The target is a DUF4864 domain-containing protein from Rhodobacterales.

Target sequence: MKQILLVLAMTLATILPHATTAEETDEGAIQGVIASQLDAFRAEDVDTAWSYASPMIQRMFRTPKLFGHMVETGYPMVWKQTSTEFLELRDINGSMWQKVLVRDGSGTYHVLDYKMFATDKGWLIDGVQLIREAGVGV

Starting binder: DLKELLALLKKLQKKMIKNFFEYFKQFQQFYQQFKRNIRRKDDDDDDDDHEEIEREMKDAMEENFQEGIEELLKLEKLIKKVKKKLKQ

Computed backbone of the complex, before any changes:
């Protein structure tokens, strides 16, 4: 009985966010985390980039190696970005989302929407959504 | 007391099911973006590497799915045991 409860509690603890107030998790802290992960990707420092991923993302890919390969293939614009610009930050249903404008190595602009995960020690990245060229599909 | 334990276990079960589905929703978004970019790059010099990465992503997803199902089944069994003791 207690072994199942302990396993479930450990699993839940790794995926449950700690509630923090919005005034303690301001724009600068969120943008600093995203910038640090982007800098790590530019340096091909996958272990550091992995350290900014939330527990859910880390469980999903299990290793920094697989995480890095997924990002390099699926999101090449963050791997070798030439510029970044932080756009709007929004609270959507209790989750903070930061839009980021990224210019890739070919000069193409992409908009990424970062879902942020609050902890008592700061912010982690819980998801990234690539905004397709919405001018056609909006 | 067993009534409090049962209520806690049921609350935990609901949260685990929700997190289980949120996990696979997010995985599907990453997987589809990965697949879209392979399809866009019609250069086949990386096909073997992409196939291996795709296989690793699928293996990780399958392992996480099986572990999650096992955890949910163990919790359901525990809930049934507590319910049975409450009826005694």
């Amino acid at each position: 009985m207690k072994q199942i409860l302990l396993v479930l509690a450990m699993t839940l603890a790794t995926i449950l966010p700690h509630a923090t107030t919005a005034e303690e998790t301001d724009e600068g802290a969120i943008q600093g985390v995203i910038a640090s992960q982007l800098d790590a990707f530019r340096a091909e420092d996958v272990d550091t980039a992995w350290s900014y991923a939330s527990p859910m993302i880390q469980r999903m890919f299990r290793t920094p190696k697989l995480f890095g390969h997924m990002v390099e293939t699926g999101y090449p614009m963050v791997w070798k970005q030439t510029s970044t610009e932080f756009l709007e930050l929004r609270d959507i249903n209790g989750s903070m989302w930061q839009k980021v404008l990224v210019r890739d190595g070919s000069g193409t602009y992409h908009v990424l929407d970062y879902k942020m995960f609050a902890t008592d020690k700061g912010w982690l990245i819980d998801g990234v959504q690539l905004i397709r060229e919405a001018g056609v599909g909006v | 007391d067993l009534k409090e334990l049962l209520a806690l276990l049921k609350k935990l079960q609901k949260k685990m099911i929700k997190n289980f589905f949120e996990y696979f929703k997010q995985f599907q978004q990453f997987y589809q973006q990965f697949k879209r970019n392979i399809r866009r790059k019609d250069d086949d010099d990386d096909d073997d590497d992409h196939e291996e990465i795709e296989r690793e992503m699928k293996d990780a997803m399958e392992e996480n799915f099986q572990e999650g199902i096992e955890e949910l089944l163990k919790l359901e069994k525990l809930i049934k045991k507590v319910k049975k003791k409450l009826k005694q």

Every structure and binding effect described here is a computational prediction, not a measurement.

## Step 1: Tyr23→Met

Tyr23, in the binder's first helix, rests against target Met56 and Met60. With methionine there, the design is predicted to bind better, and it becomes the working design. Met23 packs against target Met56 and Arg59, while binder Phe27 gains contact with target Phe61. A flexible side chain may fit this methionine-rich surface more easily than a rigid ring.

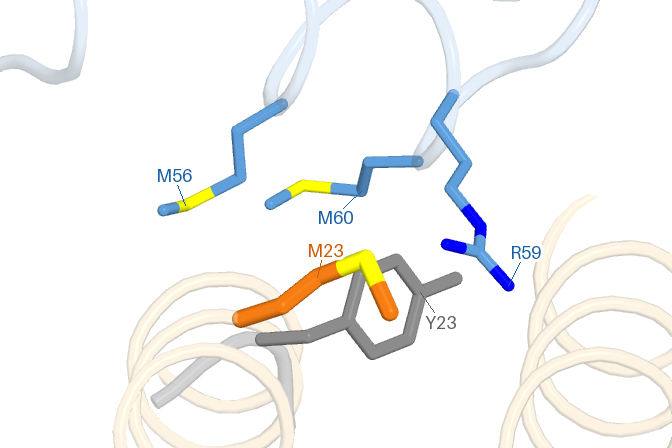
Tyr23→Met beside target Met56, Arg59 and Met60, with the old side chain gray, the new one orange and target residues blue. Only one of the repeated predictions is pictured each time, with dashes for its possible hydrogen bonds; the text goes by what most predictions agree on, which may be fewer bonds.

## Step 2: Ala60→Gly and Glu63→Arg

Both second-helix residues lie against target Arg62, and Glu63 forms a salt bridge with it. Predicted binding is about the same, so neither mutation is kept. Gly60 only grazes Arg62, and Arg63 still packs against it despite their like charges. This particular salt bridge appears dispensable.

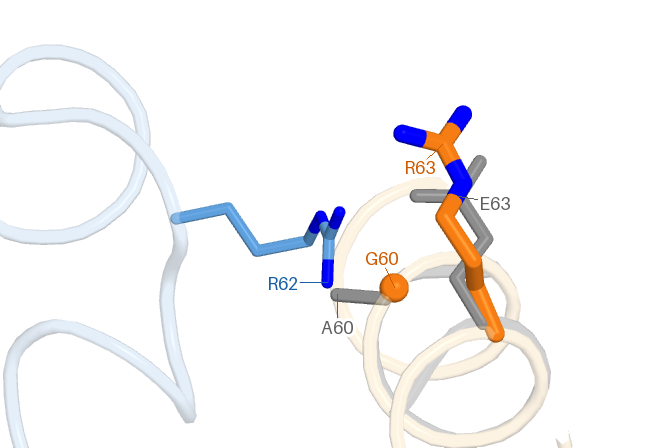
Ala60→Gly and Glu63→Arg near target Arg62, with the old binder overlaid on the new pose.

## Step 3: Phe30→Tyr and Asp49→Arg

Binder Phe30, in the first helix, sits among target Ile57, Met60, Phe61, Met70, Tyr75 and Val128. Asp49, in the second, has no lasting target contact. The pair is predicted to bind more tightly, and both join the working design.

Tyr30 keeps most of the hydrophobic packing and adds a hydrogen bond to the backbone of target Val128. Arg49 forms a salt bridge with target Glu72. A hydroxyl that finds a partner and a well-matched charge could each help, but their shares cannot be separated here.

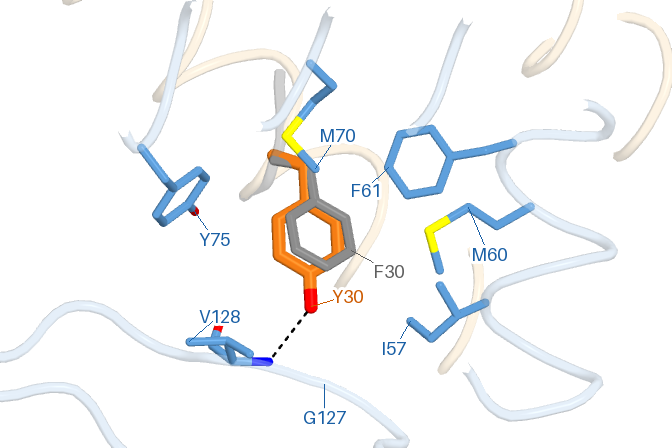
Phe30→Tyr among target Ile57, Met60, Phe61, Met70, Tyr75 and Val128, with the old binder overlaid on the new pose.

## Step 4: Ala60→Gly

This time binder Ala60, which brushes target Met60, Arg62 and Leu66, changes alone. The prediction hardly moves, and alanine stays. Gly60 retains only a faint contact with Arg62, so the methyl group seems to add little. Binder Arg49 also loses its salt bridge to target Glu72, hinting that this bridge is not essential.

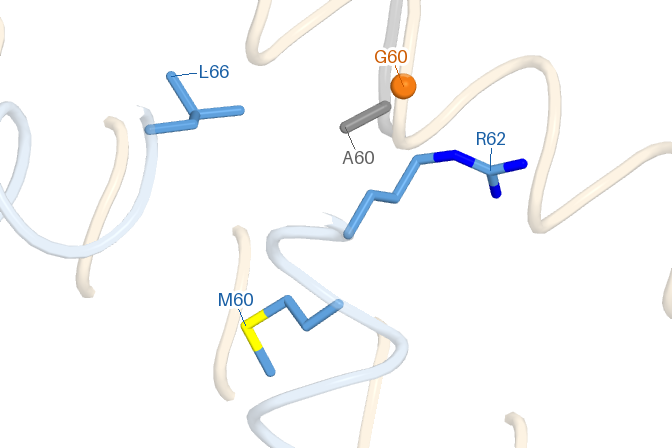
Ala60→Gly near target Met60, Arg62 and Leu66.

## Step 5: Asn19→Ser and Leu78→Tyr

Asn19, in the binder's first helix, grazes target Ile15, while Leu78, in the second, packs against target Ile4 and Val7. The variant is predicted to bind about as well and is set aside. Neither new residue holds a target contact, suggesting that these interactions with the target's N-terminal stretch matter little.

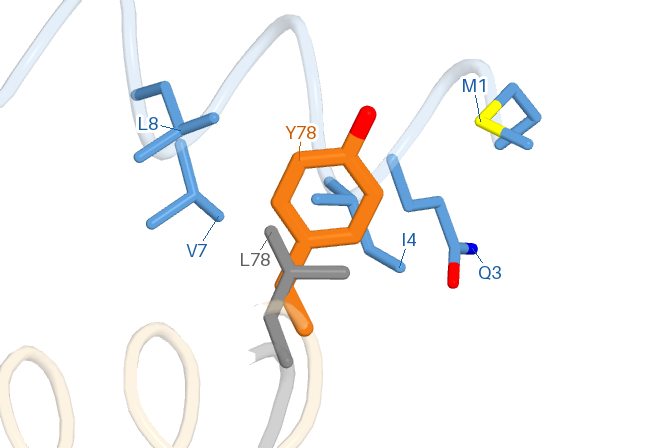
Leu78→Tyr near target Ile4, Val7 and Leu8.

## Step 6: Gln33→Leu and Glu67→Arg

Gln33, in the binder's first helix, hydrogen-bonds to the backbone of target Gly74 and packs against Gly74 and Tyr75. Glu67, in the second, forms salt bridges with target Arg59 and Arg62. This variant is predicted to bind worse, so the working design keeps both original residues.

Leu33 preserves the packing, but its side chain cannot hydrogen-bond. Arg67 puts a positive charge against target Arg59, and binder Asn64 loses its hydrogen bond to target Arg62. The missing backbone bond, the charge reversal or both could be responsible.

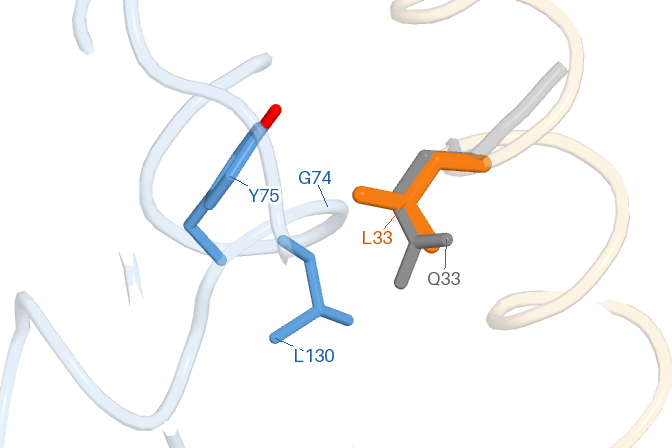
Gln33→Leu beside target Gly74, Tyr75 and Leu130.

## Step 7: Lys81→Tyr

Lys81, late in the binder's second helix, has no persistent target contact. Tyrosine leaves predicted binding essentially unchanged and is not adopted. The ring finds no partner either, which probably explains the lack of effect.

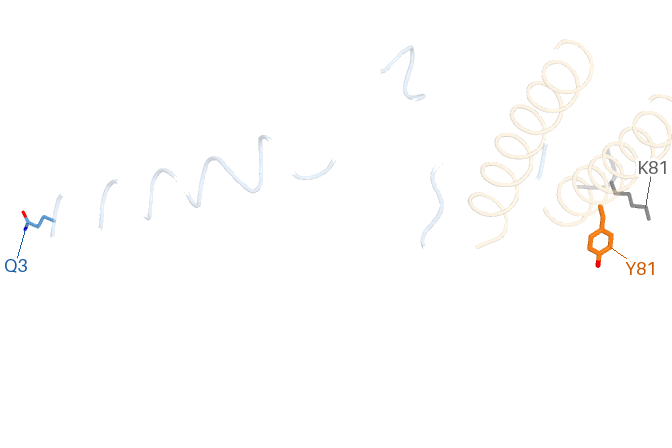
Lys81→Tyr near target Gln3.

## Step 8: Leu5→Tyr

Leu5, early in the binder's first helix, packs against target Ile4. The mutant is predicted to bind neither better nor worse, and leucine remains. Tyr5 makes no lasting contact, and binder Met16 and Leu78 lose theirs with target Thr11 and Ile4. Again, the target's N-terminal stretch seems to offer little grip.

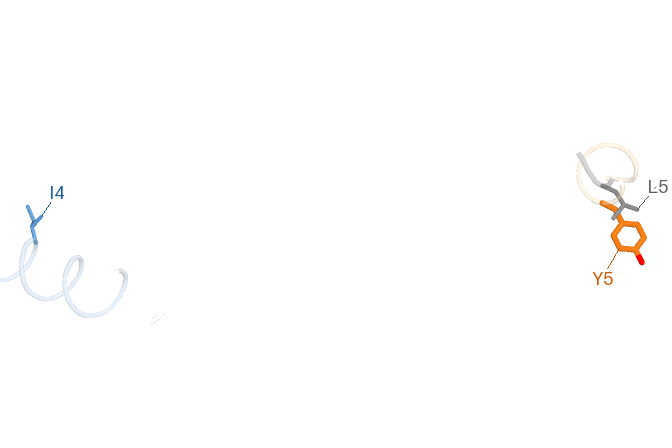
Leu5→Tyr near target Ile4.

## Step 9: Leu12→Ala and Phe27→Met

In the binder's first helix, Leu12 touches target Thr11, and Phe27 lies against target Met60 and Phe61. Predicted binding holds level, and the pair is dropped. Ala12 loses its contact, while Met27 keeps only Met60. Binder Met57 now reaches target Phe61 and binder Phe34 reaches target Met70, so neighboring hydrophobic residues may be compensating.

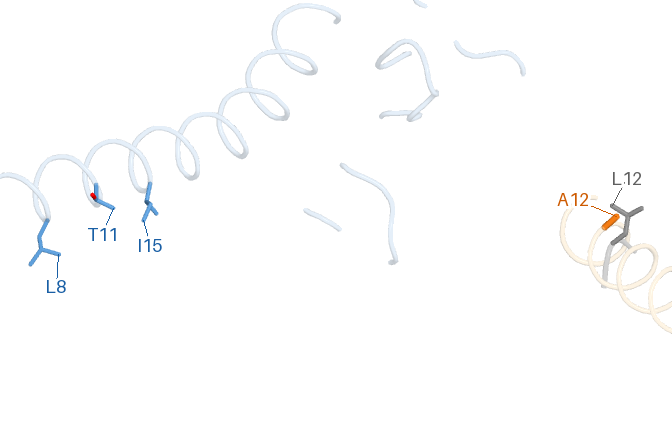
Leu12→Ala near target Leu8, Thr11 and Ile15.

## Step 10: Asn37→Asp and Arg49→Gln

Asn37, in the binder's first helix, hydrogen-bonds to the backbone of target Thr73 and Gly74. Binder Arg49 pairs with target Glu72. Together, the mutations are predicted to bind much more weakly, and both are discarded.

Asp37 only skims Thr73 and Gly74, and Gln49 just brushes target His69, with no salt bridge. Backbone carbonyls at a helix end need hydrogen-bond donors, which asparagine's side chain supplies and aspartate's does not. Since the Arg49 bridge disappeared harmlessly in step 4, position 37 is the likelier cause, though neither mutation is tested alone.

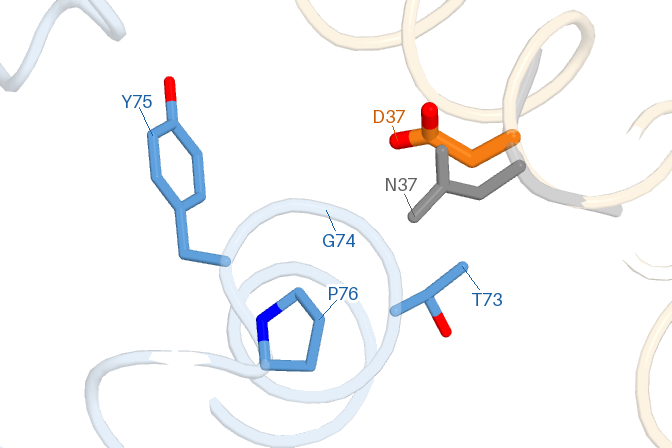
Asn37→Asp beside target Thr73, Gly74, Tyr75 and Pro76.

## Step 11: Leu9→Val and Lys81→Arg

Binder Leu9 makes glancing contact with target Leu8, and binder Lys81 has no regular partner. No real change in binding is predicted, so the working design stands. Val9 stays just as marginal. Arg81 gains a hydrogen bond to target Gln3, which may be too peripheral to matter.

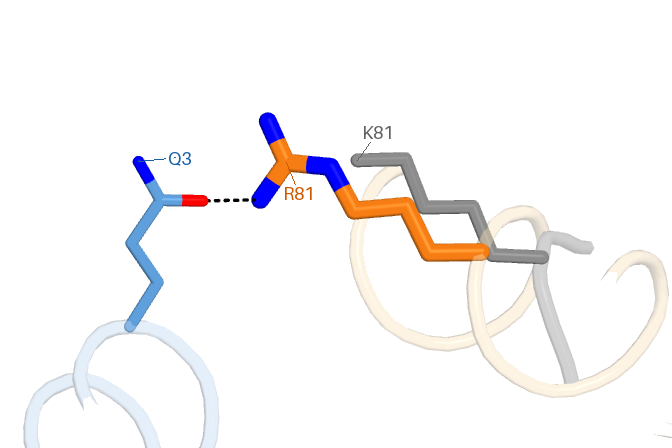
Lys81→Arg near target Gln3.

## Step 12: Asn19→Tyr and Ile38→Ala

Both first-helix residues touch the target only lightly, Asn19 at Ile15 and Ile38 at Thr73. The resulting binder is predicted to bind better and takes over as the working design.

Tyr19 packs against target Met56, while Ala38 remains at the fringe of Thr73. Binder Phe20, Glu22 and Asn37 gain packing with target Arg59, Met56 and Thr73, respectively. The ring plausibly extends the hydrophobic interface, as the serine in step 5 could not. However, trimming position 38 might also let the helix settle closer.

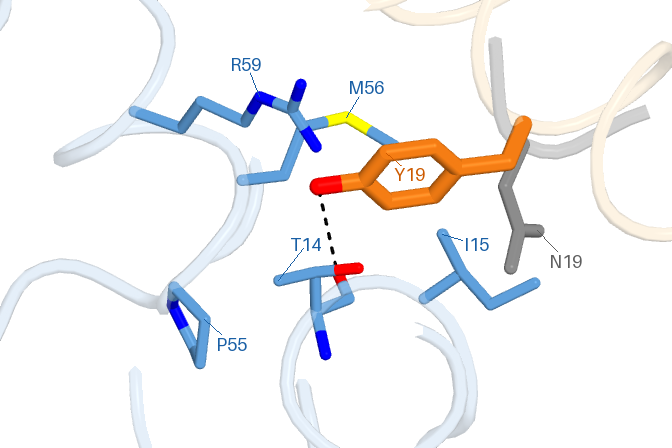
Asn19→Tyr near target Ile15, Pro55, Met56 and Arg59.

## Step 13: Arg36→Gln and Ala38→Ser

Binder Arg36 sits near the like charge of target Arg132, and binder Ala38 grazes target Thr73. Binding is predicted to stay much the same, and neither mutation is carried forward. Gln36 and Ser38 make only faint contact with those same residues. Removing the repulsion brings no evident benefit, perhaps because the arginines can already move apart.

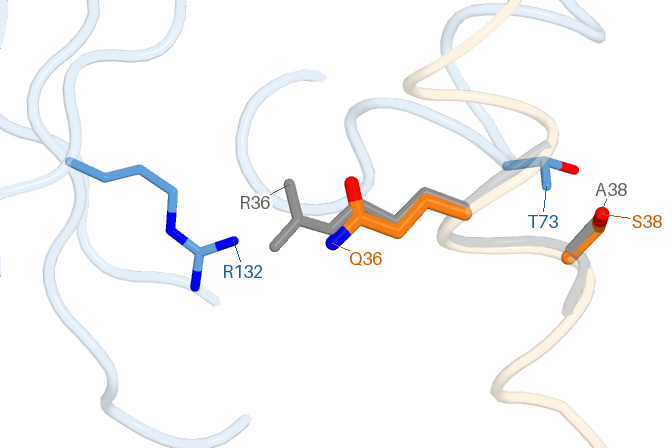
Arg36→Gln and Ala38→Ser near target Arg132 and Thr73.

## Step 14: Lys15→Gln

Lys15, in the binder's first helix, has no stable contact with the target. Glutamine makes no appreciable difference to predicted binding, so lysine stays. Gln15 merely brushes target Leu16, probably too lightly to contribute.

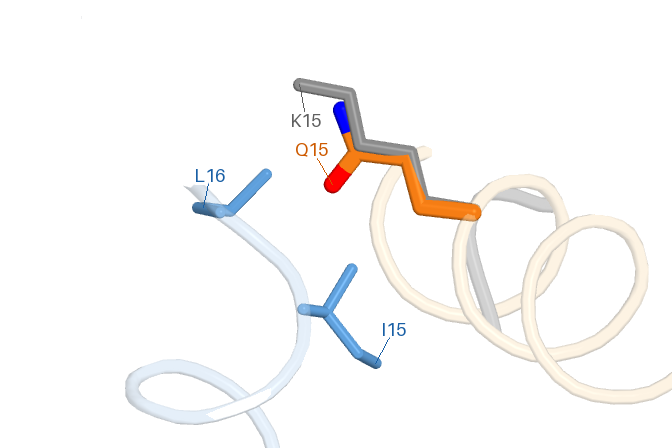
Lys15→Gln near target Ile15 and Leu16.

## Step 15: Asp43→Gly and Ala60→Gln

Asp43 lies in the loop between the binder's helices, with no lasting target contact, while binder Ala60 packs against target Arg62. The variant is predicted to bind far worse and is not kept.

The binder adopts a different pose, in which neither new residue holds a target contact. Glutamine may be too large for the space at position 60, although a more flexible loop could also contribute.

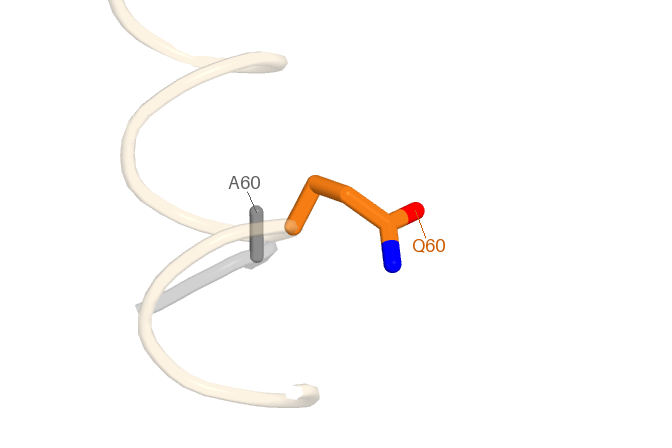
Ala60→Gln, with the old binder overlaid on the new pose and no target residue close enough to draw.

## Step 16: Lys41→Arg

Lys41, at the end of the binder's first helix, does not engage the target steadily. The arginine version is predicted to bind about equally well, and the working design is unchanged. Arg41 also lacks a partner, as might be expected for a conservative swap outside the interface.

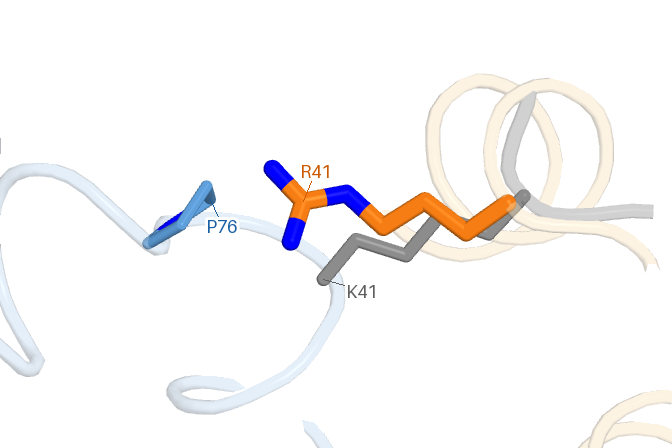
Lys41→Arg near target Pro76.

## Step 17: Lys15→Gln and Ala60→Gln

Binder Lys15 has no regular target partner, and binder Ala60 rests against target Arg62. With glutamine at both, the design is predicted to bind much more weakly, and it is set aside.

The pose shifts again, and neither glutamine keeps a target contact. Lys15→Gln alone was neutral in step 14, which points to Ala60→Gln, the mutation shared with step 15. Because glycine is tolerated there, the likely explanation is that the helix lies too close to the target to accommodate a long side chain.

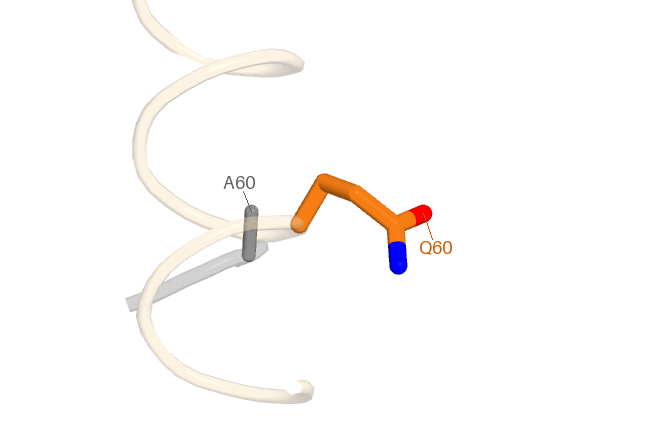
Ala60→Gln in the variant also carrying Lys15→Gln, with the old binder overlaid on the new pose and no target residue near enough to show.

## What the target wants

The best design comes from step 12 and carries Asn19→Tyr, Tyr23→Met, Phe30→Tyr, Ile38→Ala and Asp49→Arg. It is predicted to bind far better than the starting binder, and its interface is modelled with confidence.

Final binder: DLKELLALLKKLQKKMIKYFFEMFKQFQQYYQQFKRNARRKDDDDDDDRHEEIEREMKDAMEENFQEGIEELLKLEKLIKKVKKKLKQ

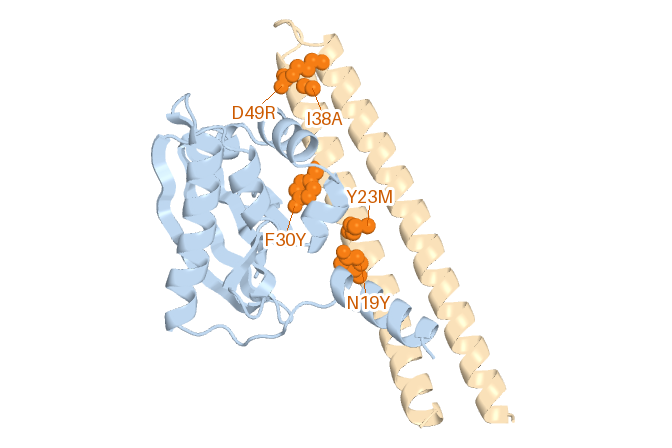
The whole final complex, with the target pale blue, the binder pale orange and side chains that differ from the start as orange spheres.

The predictions favor hydrophobic coverage of target Met56, Met60, Phe61, Met70 and Tyr75. On the binder, that means tyrosine at 19, flexible methionine at 23, phenylalanine or methionine at 27, and tyrosine at 30, where the ring packs and the hydroxyl can reach the backbone of target Val128.

Around that patch, they favor hydrogen-bond donors at binder positions 33 and 37, facing the backbone of target Thr73 and Gly74. They also favor glutamate at 67, opposite target Arg59 and Arg62, and possibly arginine at 49, opposite target Glu72. These preferences come from paired mutations, so each is tentative.

Binder position 60 is best kept small, as alanine or glycine. The predictions argue against glutamine there, and against removing the donors at 33 or 37 while upsetting the charge pairs at 67 or 49. Changing contacts with the target's N-terminal stretch brings little predicted gain or loss.